Shaping a nanobody to the strand face of a DUF4258 protein

A face built from beta strands offers a binder an awkward mixture: small hydrophobic patches to cover, charged side chains that prefer to stay wet, and backbone groups that need hydrogen-bond partners if buried. That was the problem posed by this site on a DUF4258 domain-containing protein from Alphaproteobacteria. All structures and binding outcomes here were computed, and none came from an assay.

Target sequence: MAFSMTRHARERTTARNIPPMIVEMIVEYGDSRECGAGARSYVLTGNSMRAIRKVAGKEIAKVIEPYRTQKAYVIENAGRIITAAFAYTH

Starting nanobody (VHH): QVQLQESGGGLVQAGGSLRLSCAVSGIIASYYDNYWYRQAPGKQRELVAIIKLNGDTDYADSAKGRFTISRDNTKNTVYLQMDNLKPEDTAVYYCNAIGPYDSYWGQGTQVTVSS

Here is the predicted structure of the unmutated complex.
Amino acid sequence: MAFSMTRHARERTTARNIPPMIVEMIVEYGDSRECGAGARSYVLTGNSMRAIRKVAGKEIAKVIEPYRTQKAYVIENAGRIITAAFAYTH
Amino acid sequence: QVQLQESGGGLVQAGGSLRLSCAVSGIIASYYDNYWYRQAPGKQRELVAIIKLNGDTDYADSAKGRFTISRDNTKNTVYLQMDNLKPEDTAVYYCNAIGPYDSYWGQGTQVTVSS
């Protein structure tokens, strides 16, 4: 699923689409936080990477690690993916 | 610090229109998903509209065709235009901002739609 990139896109055009497999890994292995009103955020942590390495192997973990370091995240509400993006710093 | 301040609520006759504003300070609203929720007495809070980080919008079925969410980045403000209002739209309306590590909520503004 592709997101629309029509508003103030210059800063957001560097926010790359996150492949569906990576979104699934973030939701499966990420640390989650309640955001209110049924929304949850998911982010990869060091614990996430250890779990991925144990379950899926080191080659898969190497593919996913850049998404952790670039702060990829998912916002989900009631089973729907609302946002998958790289977090802004500062 | 971070504030989301709703305004624009009030009493309106059925069929009328209101525009709610959510003035955001302390963060850049467009770096977040922005939602409008509402809660009527005795009911659960329900999602009304979303404007996503990328600018795409989505609506609850009850709002489609009547409500429009938008964001003005020069004013750091999120809006909810509500048209063809019905008594069942009567509720406290809240805006919020949801990010990966933080979430913020407004205090709410009352909308009352009379027959």

Numbering runs sequentially along each chain, without an antibody numbering scheme. Substitutions always belong to the binder, and target residues are labelled as such. Each design was built on, and compared with, the best one so far, which I call the reference.

In the starting model, CDR3 lay against target R33, C35, S41, V43, Y73 and I75. CDR1 and CDR2 reached target R80, I82, T83 and Y88, while framework residues covered target G36 and A37.

The binder bearing K52L+N54S+Y101E was predicted to stick far worse than the reference, which was still the starting sequence. K52 in CDR2 had rested on target I82 and Y101 in CDR3 on target V43, while N54 had no steady partner. The variant could not be placed reliably, so its contacts are unknown. Putting a carboxylate where a ring had covered a valine is one plausible cost.

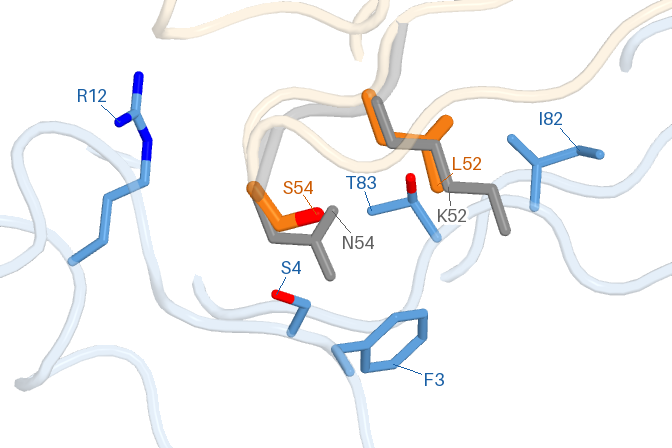
K52L and N54S laid onto the earlier design's pose near target R12, I82 and T83, with old side chains gray, new ones orange and target residues blue. Here and below, any dashes link polar atoms that lie close in one sampled model; the text follows the consensus of the predictions, so the two can differ.

In simulations of the complex, the S30P+G55N variant was predicted to bind less favorably than the reference. Neither position, in CDR1 and CDR2 respectively, held a steady contact before or after. Elsewhere, Y35 gained packing against target I82 and P100 against target A87, so the contacts do not explain the loss. Adding a proline or removing a glycine may have strained a loop.

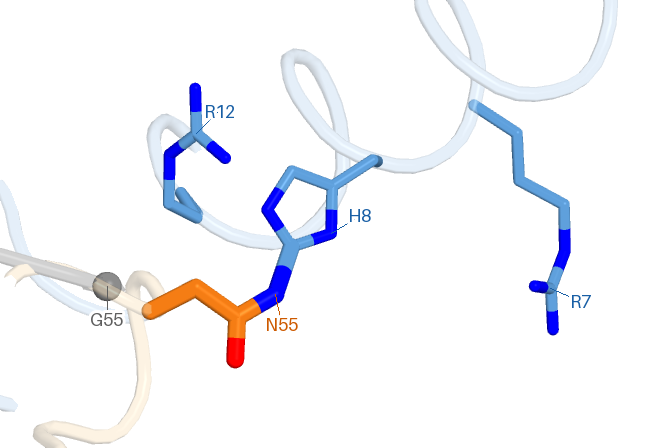
G55N with target R7, H8 and R12.

D33Y+D102K vs. the reference: predicted to be much weaker. D33 in CDR1 had hydrogen-bonded to target T83, and D102 in CDR3 had grazed target R33. No dependable pose emerged. A bulky ring may not fit the aspartate's place, and a lysine beside an arginine could be repelled, but the two effects were not separated.

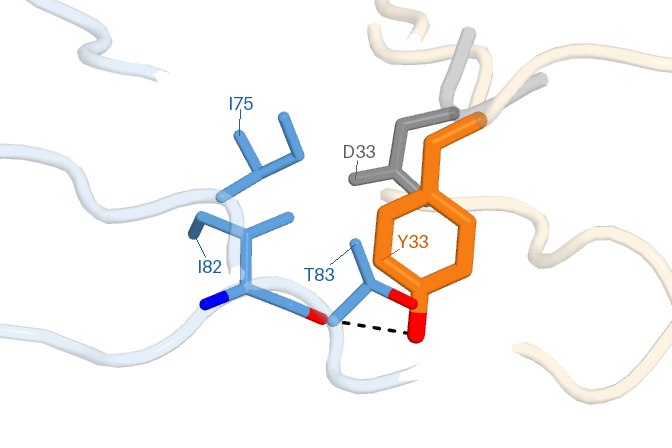
D33Y with target I75, I82 and T83.

The binder bearing Y35W+T57I was predicted to stick better than the reference. Y35 in CDR1 had only brushed target A39, I75, N77 and I82, whereas tryptophan settled against target A39, N77 and I82. L53 also picked up target A85. Position 57 in CDR2 had no steady contact either way, so the larger indole filling a loosely covered patch is the likelier explanation, though it was not tested alone. Both substitutions were carried forward.

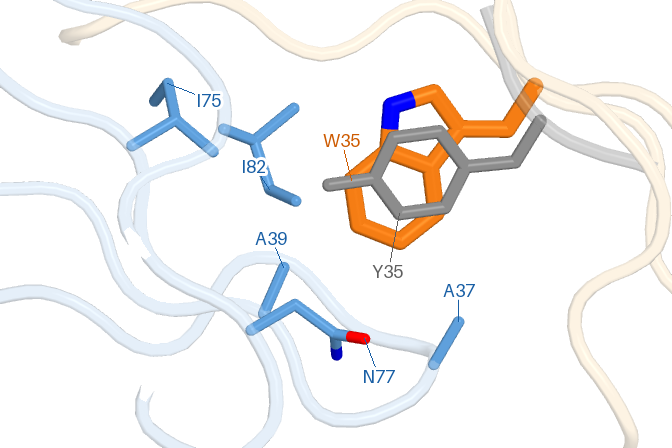
Y35W with target A39, I75, N77 and I82.

In simulations, the Y31F+D33Y+Y101L variant was computed to bind far less favorably than the new reference. Y31 in CDR1 had leaned on target Y88, D33 had bonded to and rested against target T83, and Y101 had covered target V43 while its backbone bonded to target R33. The replacements gave no trustworthy pose. D33Y had now appeared in two such designs, making it a suspect without isolating it.

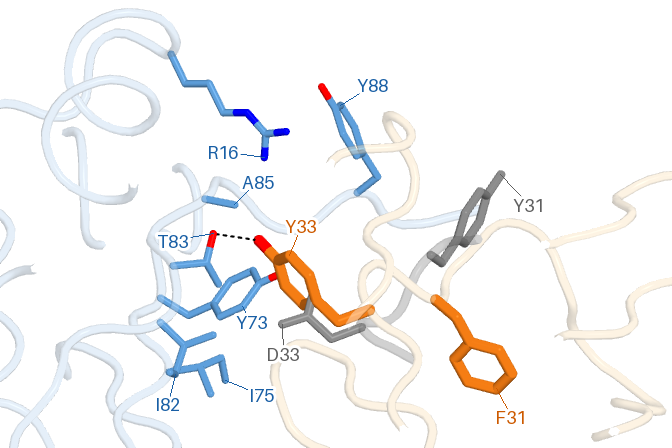
D33Y and Y31F with target I75, T83 and Y88.

I50M+L53Y+P100Y vs. the reference: much weaker by prediction. In CDR2, I50 had covered target I82, and L53 had met target A85 and Y88. P100 had sat against target Y73, with backbone hydrogen bonds to target R33 and S41. The modelled placement was again too uncertain to read. Losing proline's rigidity could have loosened CDR3, and the larger side chains could have crowded the interface.

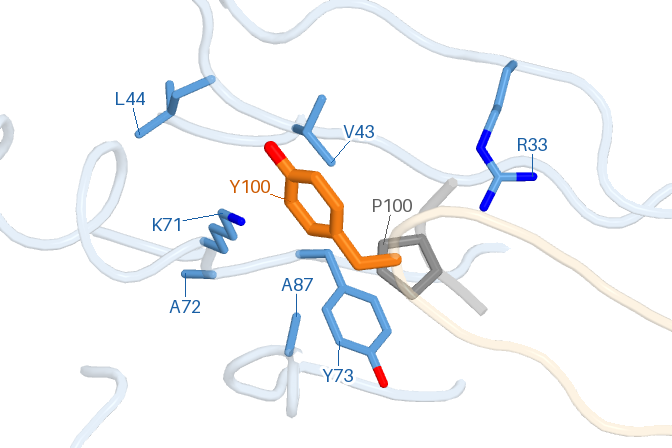
P100Y with target R33, V43, K71 and Y73.

The binder bearing Y31R+S103T was predicted to stick about as well as the reference. Arginine lay against target Y88 as tyrosine had, which suits its long chain and flat guanidinium group. In CDR3, T103 kept serine's hydrogen bond to target R33 and its packing against target C35, but dropped the bond to that cysteine's backbone. L53 lost target A85. The pair appeared tolerated, and the reference stayed unchanged.

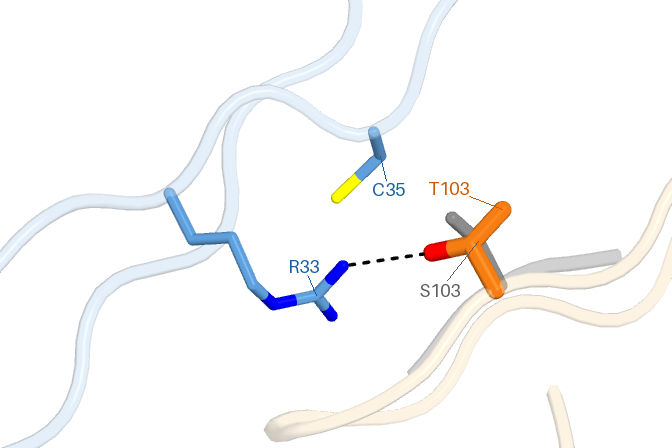
S103T with target R33 and C35.

In simulations, the Y31W+G99D variant was predicted to bind far less favorably than the reference. W31 still met target Y88, but D99 in CDR3 lost glycine's backbone hydrogen bond to target R33, and neighboring P100 lost its bond to target S41. W35 traded target N77 for I75, and Y101 reached target K71. Glycine may permit a backbone shape that aspartate cannot easily adopt.

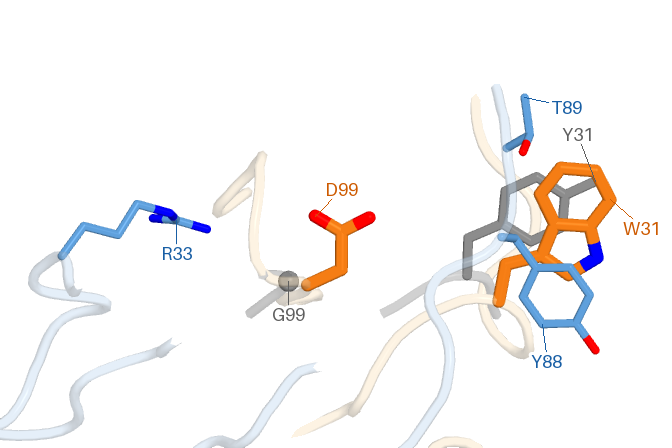
Y31W and G99D with target R33 and Y88.

S30P+S103D vs. the reference: computed to be much weaker. D103 formed a salt bridge with target R33 but gave up serine's packing and hydrogen bond at target C35. P30 lost a faint touch on target Y88, L53 left target A85 and Y88, and I98 left target I75. The new charge pair apparently did not repay the lost packing, although S30P may share the blame.

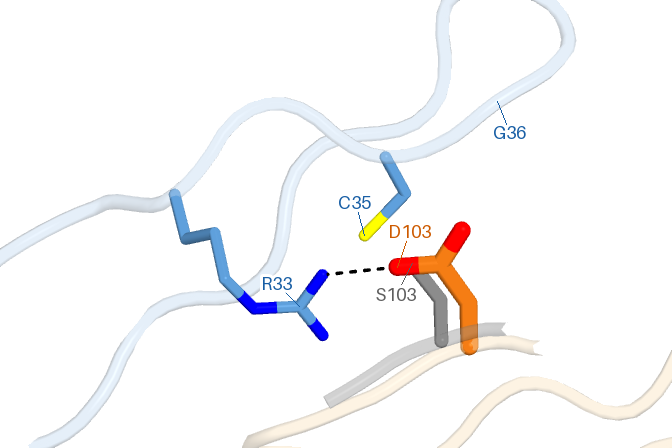
S103D with target R33, C35 and G36.

The binder bearing Y31R+D58E+S103T was predicted to stick better than the reference. D58 in CDR2 had paired with target R80 in the starting model but had no steady partner in this reference, and E58 restored the salt bridge. R31 and T103 behaved as before, W35 added target I75, and L53 lost target Y88. Since Y31R+S103T alone had been neutral, D58E made the difference in this background, probably because its extra methylene brought the charge within easier reach. All three were carried forward.

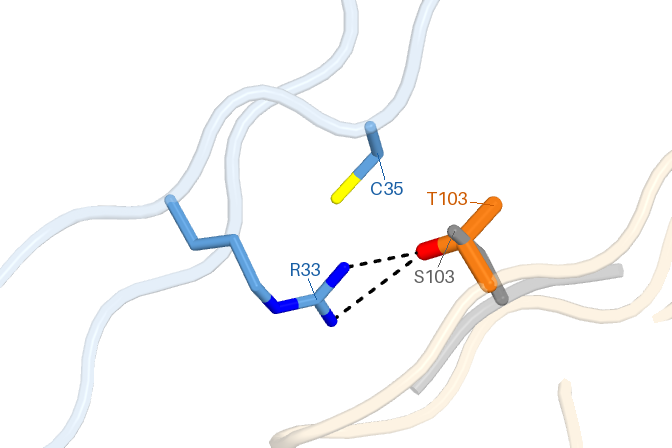
S103T with target R33 and C35.

In simulations, the D33N+P100M+D102I variant showed far less favorable predicted binding than this updated reference. N33 kept target T83 and added a hydrogen bond to target Y73 and packing against target I75. M100 spread over target V43, K71, Y73 and A87, and both it and I102 kept their backbone bonds. Meanwhile W35 lost target N77, Y101 lost target V43, and T103 lost target C35. The contacts alone hardly explain so large a drop. Removing two negative charges and a rigid proline may have mattered more.

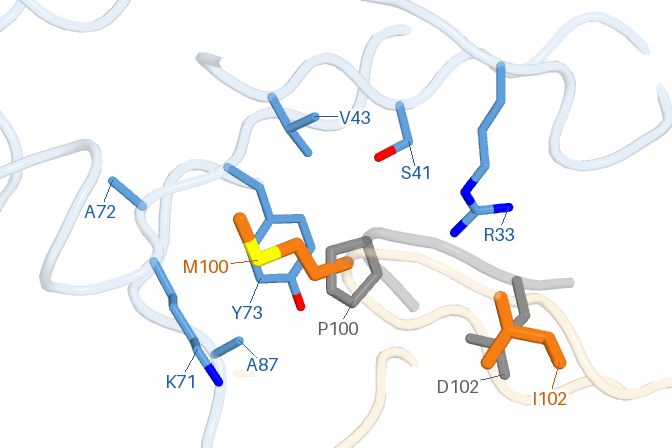
P100M and D102I with target R33, V43, K71 and Y73.

N54D+I98Y+D102V vs. the reference: predicted to be much weaker. Position 54 only grazed target R16 in either form. In CDR3, I98 had bridged target C35 and I75; tyrosine kept the cysteine but left the isoleucine, meeting target A39 and bonding to the backbone of target G36. V102 lost the backbone bond to target R33, while Y101 gained one. A poorer hydrophobic fit or the missing charge beside that arginine could be responsible.

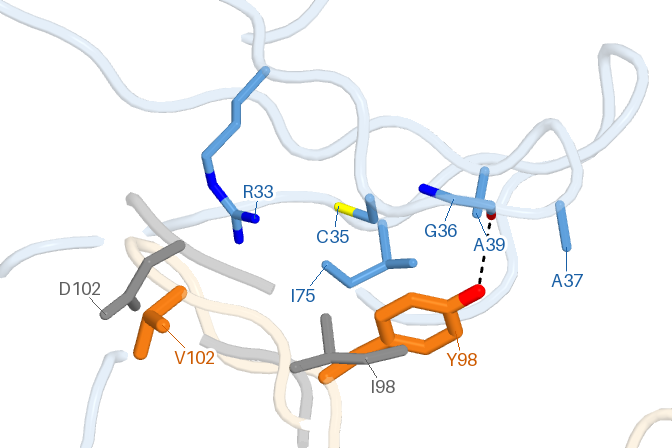
I98Y and D102V with target R33, C35, G36 and I75.

The binder bearing R31Y+W35Y+K52A was predicted to stick worse than the reference. Y31 kept target Y88 and added packing and a hydrogen bond with target H90. However, Y35 only skimmed the patch that tryptophan had filled, and A52 gave up lysine's packing and its hydrogen bond to the backbone of target I82. W105 also lost its bond to the backbone of target C35. Shrinking two side chains around target I82 probably outweighed the gain.

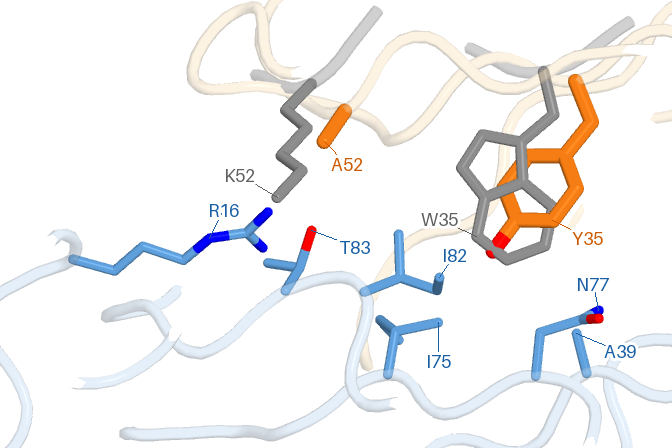
W35Y and K52A with target A39, I75, N77 and I82.

In simulations, the K52L+E58D+T103S variant was predicted to bind less favorably than the reference. Leucine, which has no amine to offer, lost the bond to the backbone of target I82 and hardly reached that residue. D58 lost the salt bridge to target R80. S103 regained its bond to the backbone of target C35, but that evidently did not compensate. Both CDR2 losses fit a preference for long, charged side chains there.

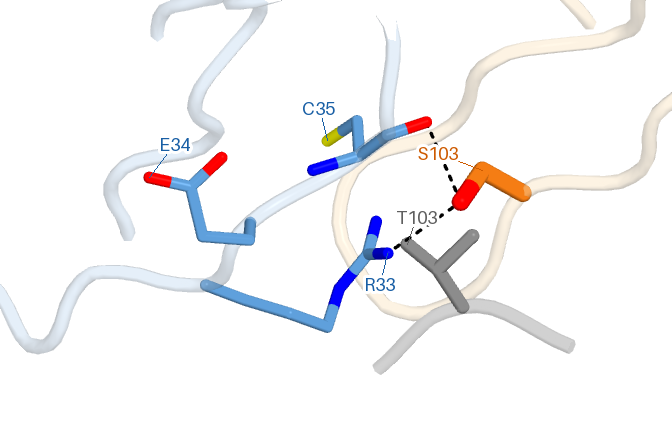
T103S with target R33, E34 and C35.

W35Y+D56G+T103S vs. the reference: weaker by prediction. Y35 again made only glancing contact with the patch around target I75 and I82, and position 56 in CDR2 had no steady partner either way. S103 bonded to the backbone of target C35, while W105 stopped doing so. The result supported tryptophan at position 35, though a glycine at 56 could also have loosened CDR2.

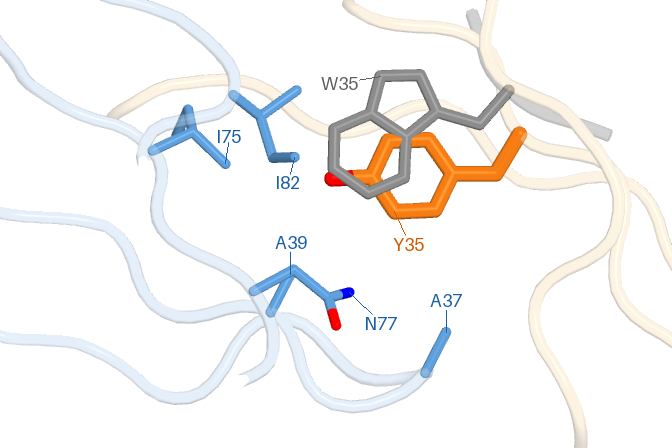
W35Y with target A39, I75, N77 and I82.

The binder bearing I98M+G99E was predicted to stick far worse than the reference. M98 retained target C35 and I75, but E99 lost the backbone bond to target R33 and merely brushed target A87 and H90. P100 gained target V43, while W35 lost target N77, L53 lost target A85, and T103 lost target C35. The echo of G99D suggests that replacing glycine was the main cost.

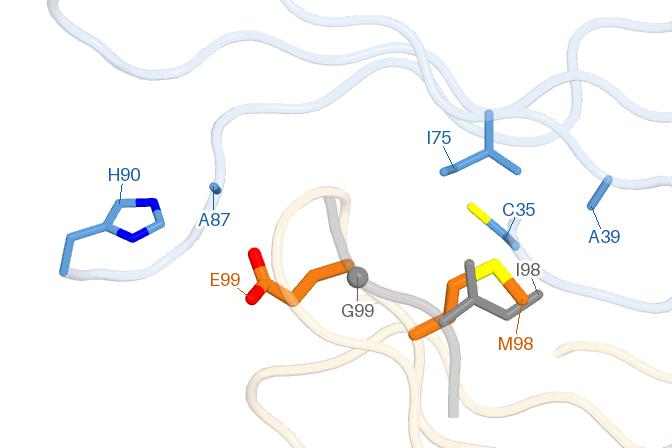
I98M and G99E with target C35, I75, A87 and H90.

The best design overall carried Y31R+Y35W+T57I+D58E+S103T. It was predicted to bind far better than the start, with moderate confidence in the modelled interface.

Final sequence: QVQLQESGGGLVQAGGSLRLSCAVSGIIASRYDNWWYRQAPGKQRELVAIIKLNGDIEYADSAKGRFTISRDNTKNTVYLQMDNLKPEDTAVYYCNAIGPYDTYWGQGTQVTVSS

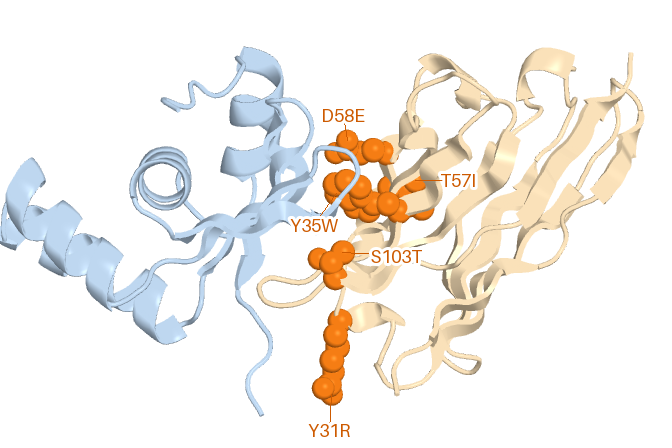
The whole final complex, with the target pale blue, the binder pale orange and side chains that differ from the start as orange spheres.

The predictions favor a binder that fills the patch at target A39, I75, N77 and I82 with a large aromatic, W35, flanked by aliphatic I50 and I98. In CDR2 they favor reach and charge: K52 for the backbone of target I82, and E58 for target R80. CDR1 appears to need a small polar residue, D33, at target T83, while position 31 can meet target Y88 with tyrosine or arginine.

Around target R33, C35 and S41, the models favor keeping G99, P100, Y101 and D102, whose backbone supplies hydrogen bonds, followed by a small hydroxyl side chain at 103. Framework Y37 and W105 complete the cover over target G36 and A37. The predictions argue against acids at 99 or 103, tyrosine at 33, proline at 30, and replacing P100 or D102, although each was tried only alongside other substitutions. Extra contacts were no guarantee of better predicted binding when existing ones were displaced.